# Variants of a nanobody against a bacterial Fic family protein

The target is a bacterial Fic family protein, or possibly one domain of it: MTGQVTGQVQRLLNVIGNDAYSTKELMEILGLRHRQTFRDNYLLPAMEKGLIEMTIPAKPNSSKQKIRKVKNF

The starting binder is this nanobody, with both chains numbered sequentially as shown: QVQLQESGGGLVQPGGSLRLSCAASGFTSRVLAMSWVRQAPGEGREWVSDIVIKWGTTFYADSVKGRFTIARDNVKNTLYLLMDSLKSDDTAVYYCARLDSSPSGIPGGLIRHWGQGTQVTVSS

Co-folded model of the target and the binder:
């Protein structure tokens, strides 16, 4: 797997599993009310470590955009 | 040292438009996100919008969605907030914030920088 990650990043990875979710869906599943908490403690750290990716990178602001785990295969 | 300077605030009529600017010294590969946060008199700070730099993804609070646009100019190292259809509820001090990665890459170790703020007043 990756190097050391926080428990919050690990929770995010476990929640995503083998699926893809919007940021709104992930916040709901994680029980987060504040976007900055999600961004700072979950999204950005996971992105910095290369653990998550967009499903539609060519259209960053697509209403259909979702986030999935980076596949090692 | 990183310095953030907001400008473009002022007095505007309801329904009007305004463009805020945030000049940031040195955009680097360590910049992860930038955001606008506002504070109305007697209230706590309210997140307005952010942009995730690597992905180019933008996000907006429901209260401003469709009226405000966050944009970045890498050549000028400047973050913008384009505000249209302004309402009295938008009256606040608007702050620019920047989140950088830690040089060591320590998990959860983000470095946050704040500007001094610019006043926006929407009054009839």
């Amino acid at each position: 797997m990756t190097g050391q990650v926080t428990g919050q990043v690990q929770r995010l990875l476990n929640v995503i599993g083998n699926d893809a979710y919007s940021t709104k869906e992930l916040m709901e599943i994680l029980g987060l009310r504040h976007r900055q908490t999600f961004r700072d403690n979950y999204l950005l750290p996971a992105m910095e470590k290369g653990l998550i990716e967009m499903t539609i990178p060519a259209k960053p602001n697509s209403s259909k955009q979702k986030i999935r785990k980076v596949k090692n295969f | 040292q990183v310095q953030l300077q907001e400008s473009g605030g002022g007095l505007v009529q309801p329904g009007g438009s305004l463009r805020l600017s945030c000049a940031a010294s040195g955009f680097t590969s360590r910049v992860l996100a930038m955001s606008w946060v506002r504070q109305a008199p007697g209230e706590g700070r309210e997140w307005v919008s952010d942009i995730v730099i690597k992905w180019g993804t933008t996000f907006y609070a429901d209260s401003v969605k469709g009226r405000f646009t966050i944009a970045r100019d890498n050549v000028k190292n400047t973050l913008y907030l384009l505000m249209d259809s302004l309402k009295s509820d938008d009256t606040a001090v608007y702050y620019c914030a920047r989140l950088d990665s830690s040089p060591s890459g320590i998990p959860g170790g983000l470095i946050r920088h704040w500007g001094q703020g610019t006043q926006v007043t929407v009054s009839s």

Every structure and effect described here is a prediction, and none rests on a binding measurement.

1. The first mutant changes S to E at position 101, in the binder's CDR3 loop, and predicted binding is weaker. The serine only grazes target E48, and the mutant has no reliable bound pose. Repulsion between two nearby glutamates is a plausible reason. The starting design remains the running best.

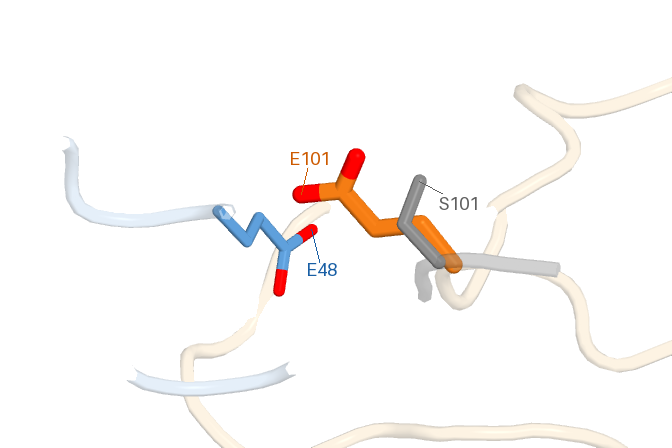
S to E at position 101 is overlaid on the earlier pose, with the old side chain gray, the new one orange and target E48 blue. Here and below, any dashes link polar atoms that lie close in one sampled model; only those that persist from model to model count as bonds in the text.

2. Replacing V with Y at position 52, in CDR2, weakens predicted binding. The valine rests against L44 and M47 on a target helix. With tyrosine, the binder cannot be placed with confidence, perhaps because the large ring does not fit so close to that helix.

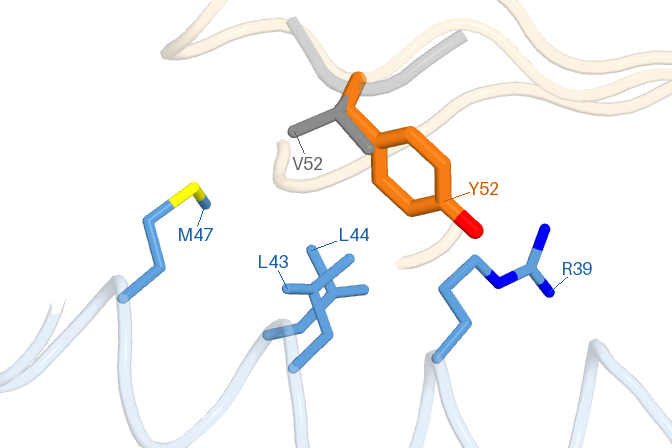
V to Y at position 52 is overlaid on the earlier pose, beside target R39, L43, L44 and M47.

3. With W to T at position 55, also in CDR2, predicted binding is weaker. The tryptophan reaches from the target's helical L43 and M47 to its strand residues I52, E53, M54 and I67. No dependable pose emerges for the mutant, and threonine is probably too small to cover this largely hydrophobic patch.

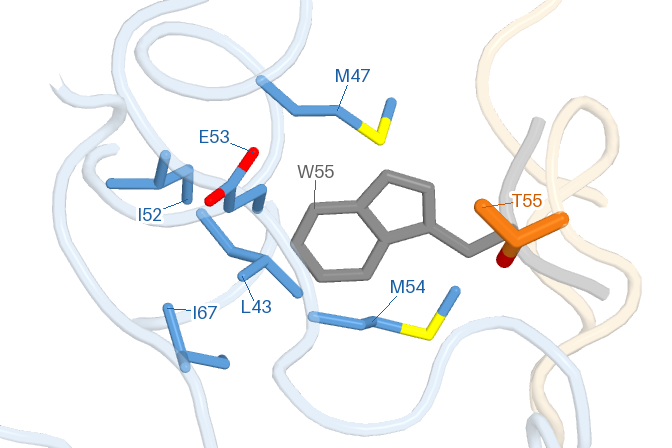
W to T at position 55 is overlaid on the earlier pose, among target residues including L43, M47, M54 and I67.

4. T to L at position 57, in CDR2, makes predicted binding much stronger. The threonine leans on target P60, whereas leucine lightly brushes T23, L43, P60 and N61. Elsewhere, binder L32 gains contact with target E48 and binder F59 with target L43, while binder W47 and L110 lose target R35 and L44, respectively. A nonpolar side chain may suit this spot better, though such light contacts hardly explain so large a gain. This mutant becomes the running best.

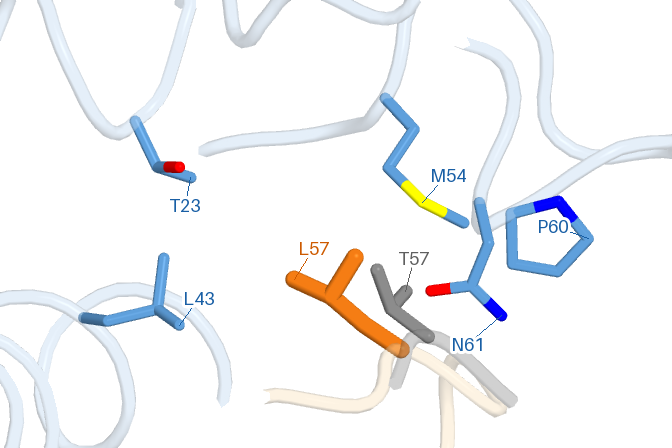
T to L at position 57 is shown with target T23, L43, M54, P60 and N61.

5. Next comes A to Y at position 33, in CDR1, and predicted binding is far weaker. The alanine's methyl group sits directly against target L44, and the mutant yields no trustworthy pose. There is probably too little room here for an aromatic ring.

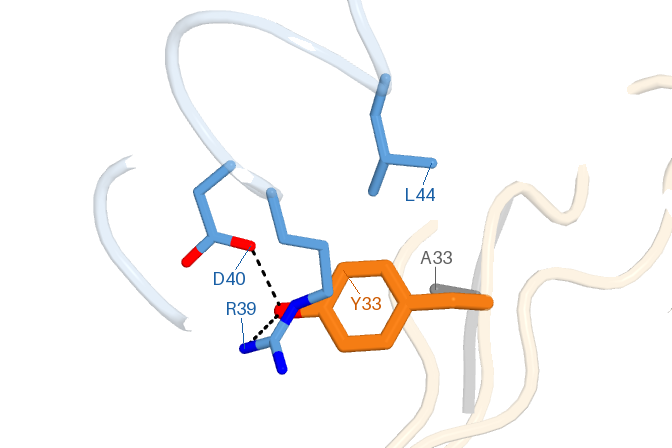
A to Y at position 33 is shown near target R39, D40 and L44.

6. This mutant combines W to T at position 55 with G to W at position 105, in CDR3. Predicted binding is much weaker. In the running best, binder W55 covers the hydrophobic patch and G105 just skims target K49; the mutant's placement is uncertain. The threonine replacement is unfavorable alone in mutant 3, so it likely contributes, but the effect of the new tryptophan is not isolated.

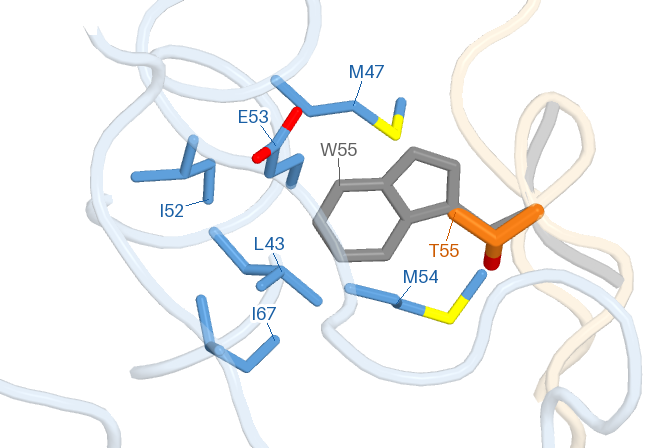
W to T at position 55 is overlaid on the earlier pose, with target L43, M47, I52, E53, M54 and I67.

7. Changing F to S at position 59, in CDR2, strengthens predicted binding. The phenylalanine lies against target T23, R35 and L43, while serine makes a hydrogen bond to R35. That arginine also gains a salt bridge with binder D50 and contact with binder W47, and is no longer near the like charge of binder K65. Binder S35 does lose a hydrogen bond to target R39. On balance, a small polar residue seems to let target R35 settle among better partners. The running best now carries L57 and S59.

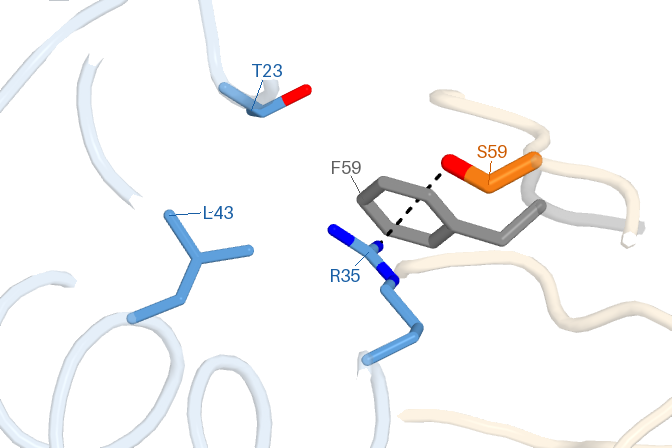
F to S at position 59 is shown with target T23, R35 and L43.

8. Two replacements come together, V to I at position 52 and R to Y at position 112, in CDR3, and predicted binding is stronger. Isoleucine keeps the valine's contacts with target L44 and M47 and extends to R39 and L43. The old arginine forms a salt bridge with target D40 but lies near the positive R39; tyrosine hydrogen bonds to both and rests against D40. Fuller packing and relief of repulsion are both plausible, and neither replacement can be credited alone. Both join the running best.

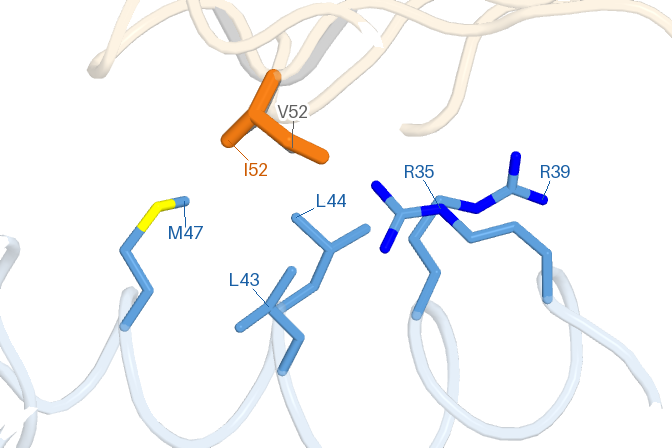
V to I at position 52 is shown with target R35, R39, L43, L44 and M47.

9. Pairing L to H at position 32, in CDR1, with W to L at position 55 leaves predicted binding far weaker. Before the change, binder L32 meets target L44 and binder W55 spans the patch around target M47. No reliable pose is found afterward. Each replacement may remove hydrophobic contact, one by adding polarity and the other by losing bulk.

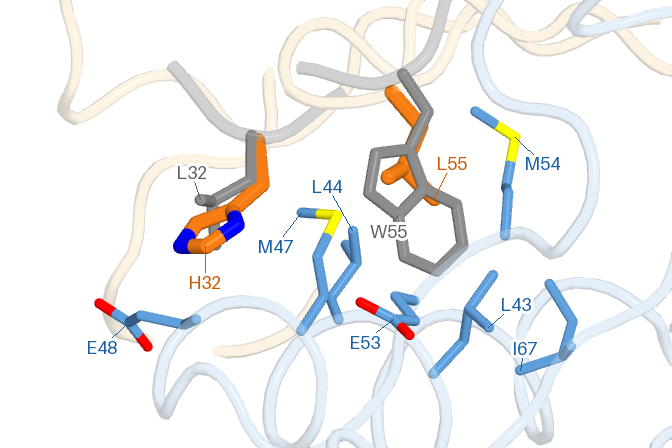
L to H at position 32 and W to L at position 55 are overlaid on the earlier pose, near target residues including L44, M47 and M54.

10. For L to N at position 110, in CDR3, predicted binding is weaker. Leucine lies against target D40, but asparagine finds no lasting partner. New contacts form elsewhere with target R39 and E48, while binder A33, W47 and W55 lose target L44, Q36 and L43, respectively. Even beside an acidic residue, the leucine's nonpolar bulk may help seat the binder.

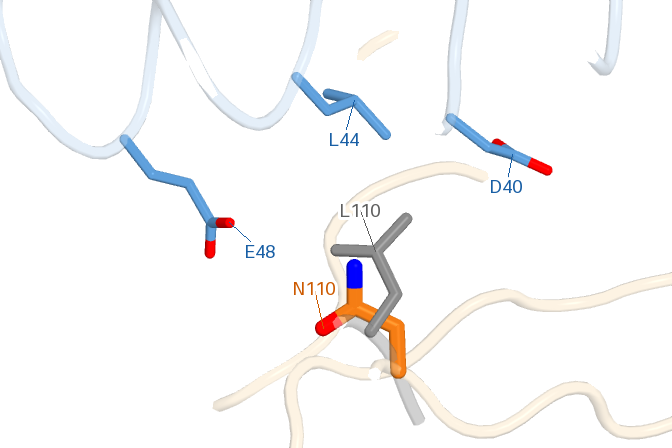
L to N at position 110 is shown with target D40, L44 and E48.

11. W to Y at position 55 gives much weaker predicted binding. Tyrosine touches target M47 and M54 and hydrogen bonds to the M47 backbone, but gives up the target's L43, I52, E53 and I67. The binder's own I52 and K54 also lose contact with target M47. The new hydrogen bond apparently cannot make up for the reach of tryptophan's double ring.

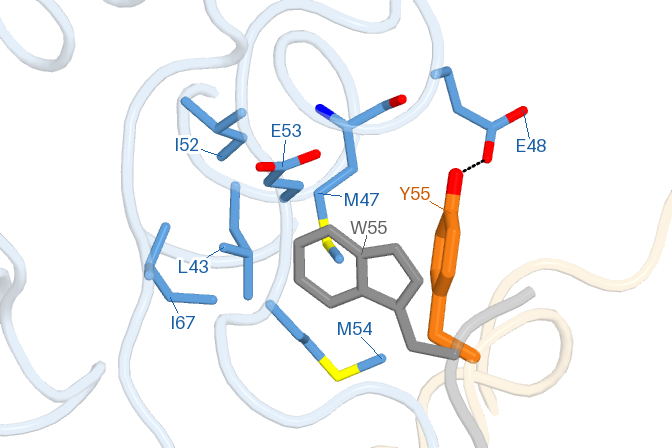
W to Y at position 55 is shown among target residues including L43, M47, M54 and I67.

12. With Y to I at position 112, predicted binding is about the same. The tyrosine's hydrogen bonds to target R39 and D40 disappear, leaving only a glancing contact with D40, and binder P107 loses target Q4. Those hydrogen bonds therefore seem to add little net benefit, perhaps because water can satisfy the same groups. The running best keeps Y112.

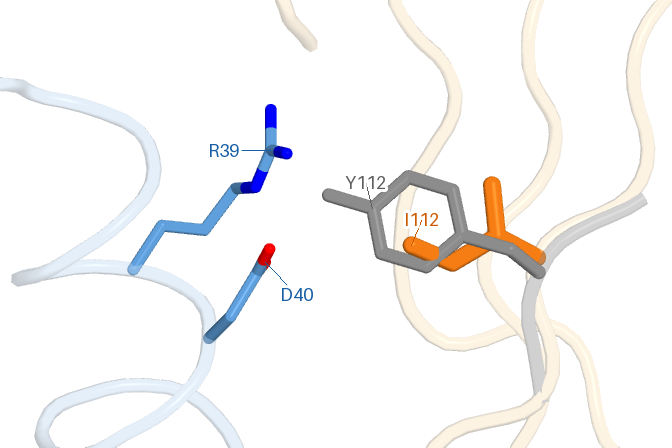
Y to I at position 112 is shown beside target R39 and D40.

13. G to K at position 105 leaves predicted binding essentially unchanged. Neither residue holds a steady contact with the target, so the added length and charge probably face solvent. The glycine stays.

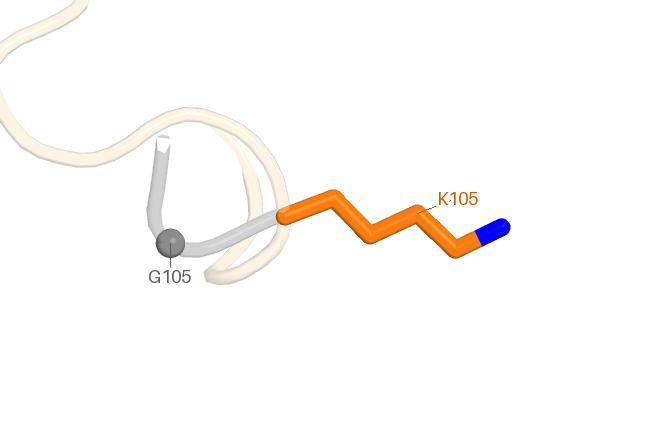
G to K at position 105 is shown, with no target residue near enough to draw.

14. This mutant carries T to Q at position 58, in CDR2, and S to Y at position 101, and its predicted binding is weaker. Glutamine preserves the backbone hydrogen bond to target N61, but the threonine's additional hydrogen bond gives way to simple contact. Binder S101 by now hydrogen bonds to target E48, whereas tyrosine has no stable partner. Short hydroxyl side chains may have the right reach at both sites, though the cost cannot be assigned to either.

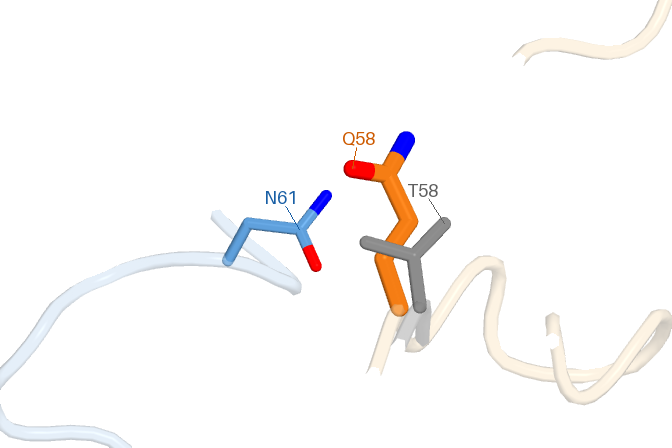
T to Q at position 58 is shown beside target N61.

15. After W to H at position 55, predicted binding is far weaker. Of the tryptophan's target partners, histidine retains only M47 and M54. Binder A33 also loses target L44, and binder K54 loses target M47. The smaller, more polar ring seems both to leave the patch partly bare and to loosen the surrounding packing.

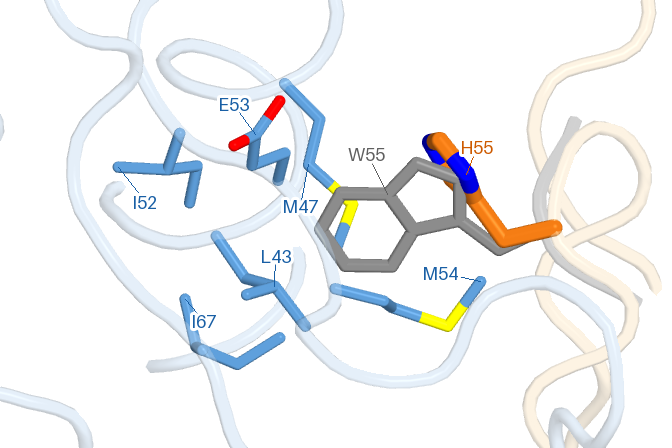
W to H at position 55 is shown with target L43, M47, I52, E53, M54 and I67.

16. On its own, W to L at position 55 greatly weakens predicted binding. Leucine likewise reaches only target M47 and M54, suggesting that hydrophobic character is insufficient without the tryptophan's breadth. This replacement could account for the outcome of mutant 9, so the effect of histidine at position 32 remains unknown.

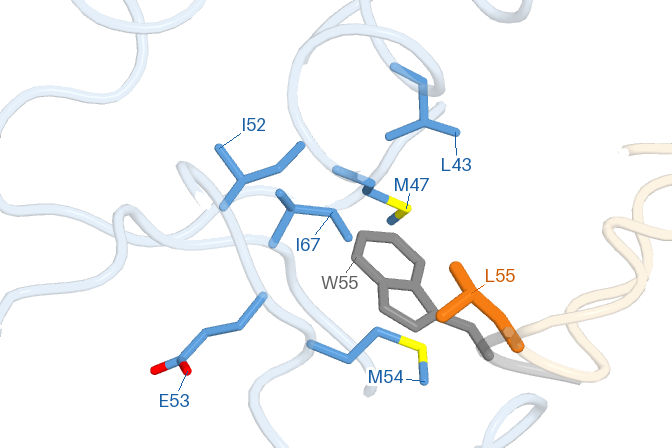
W to L at position 55 is shown among target residues including L43, M47, M54 and I67.

17. I to M at position 52 is combined with L to F at position 57, and predicted binding is much weaker. Methionine keeps target L43, L44 and M47 but loses R39. Phenylalanine settles against target T23, in place of the leucine's light touches on T23, P60 and N61. Binder W55 also loses target L43. The new shapes may disturb how CDR2 sits, but these modest shifts do not fully explain the drop or single out either replacement.

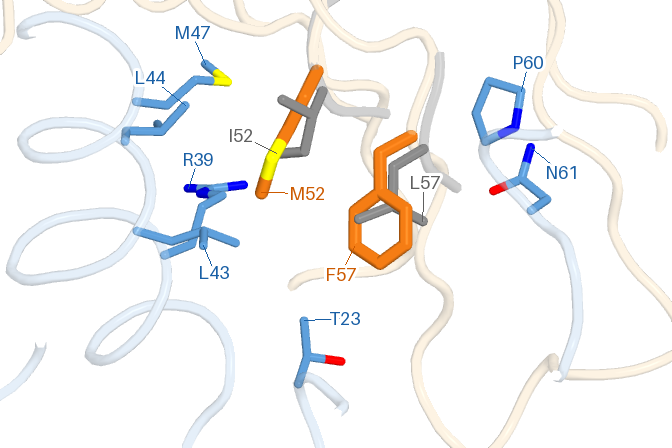
I to M at position 52 and L to F at position 57 are shown with target residues including T23, R39, L43 and P60.

18. Combining W to L at position 55 with S to R at position 101 makes predicted binding far weaker. Arginine trades the serine's hydrogen bond to target E48 for a salt bridge, while leucine again contacts only target M47 and M54. The leucine alone is very costly in mutant 16, and whatever the salt bridge offers does not rescue it.

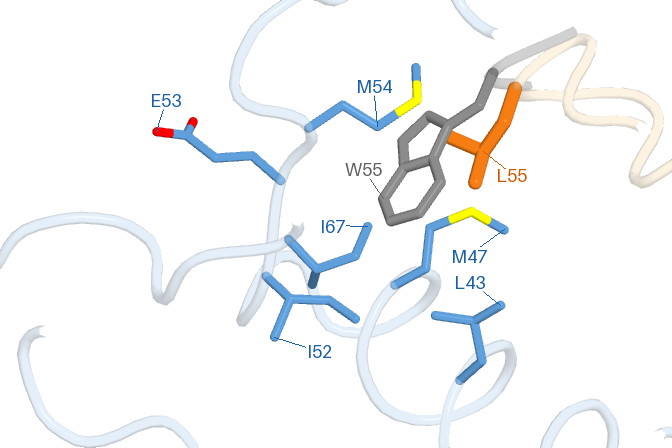
W to L at position 55 is shown with target L43, M47, I52, E53, M54 and I67.

The best design overall is mutant 8, whose predicted binding is much stronger than that of the start and whose interface is modelled with confidence. It carries V to I at position 52, T to L at position 57, F to S at position 59 and R to Y at position 112.

Its sequence is: QVQLQESGGGLVQPGGSLRLSCAASGFTSRVLAMSWVRQAPGEGREWVSDIIIKWGLTSYADSVKGRFTIARDNVKNTLYLLMDSLKSDDTAVYYCARLDSSPSGIPGGLIYHWGQGTQVTVSS

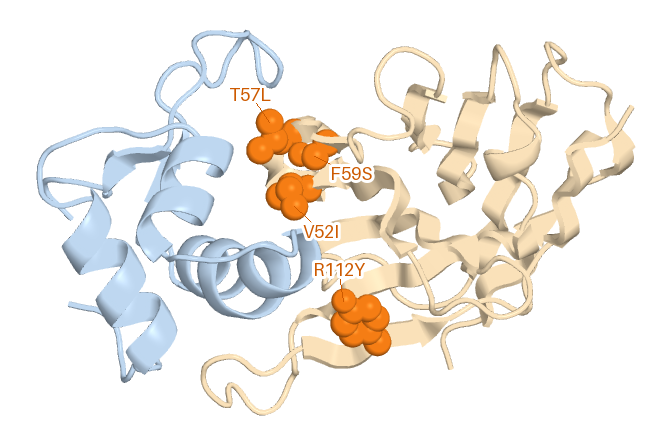
The whole final complex is shown with the target pale blue, the binder pale orange and the side chains that differ from the start as orange spheres.

Against this target, the predictions most clearly favor tryptophan at binder position 55, spanning the patch around target L43, M47, M54 and I67. Around it they favor nonpolar side chains of suitable size: alanine at position 33, a branched valine or isoleucine at 52, and leucine at 57. Binder L32 adds contact with target L44, and leucine is preferred to asparagine at 110.

On the target's polar surface, the favored design pairs binder D50 with target R35 and R39. Short hydroxyl side chains supply hydrogen bonds, from binder S59 to target R35, binder T58 to target N61 and binder S101 to target E48. There is more freedom at position 112, where tyrosine and isoleucine fare alike, and at 105, which tolerates lysine.

The predictions disfavor tyrosine at position 33 or 52, glutamate at 101 beside target E48, and methionine at 52 together with phenylalanine at 57. Most consistently, they disfavor trading binder W55 for a smaller side chain, even when a new hydrogen bond or salt bridge comes with the change.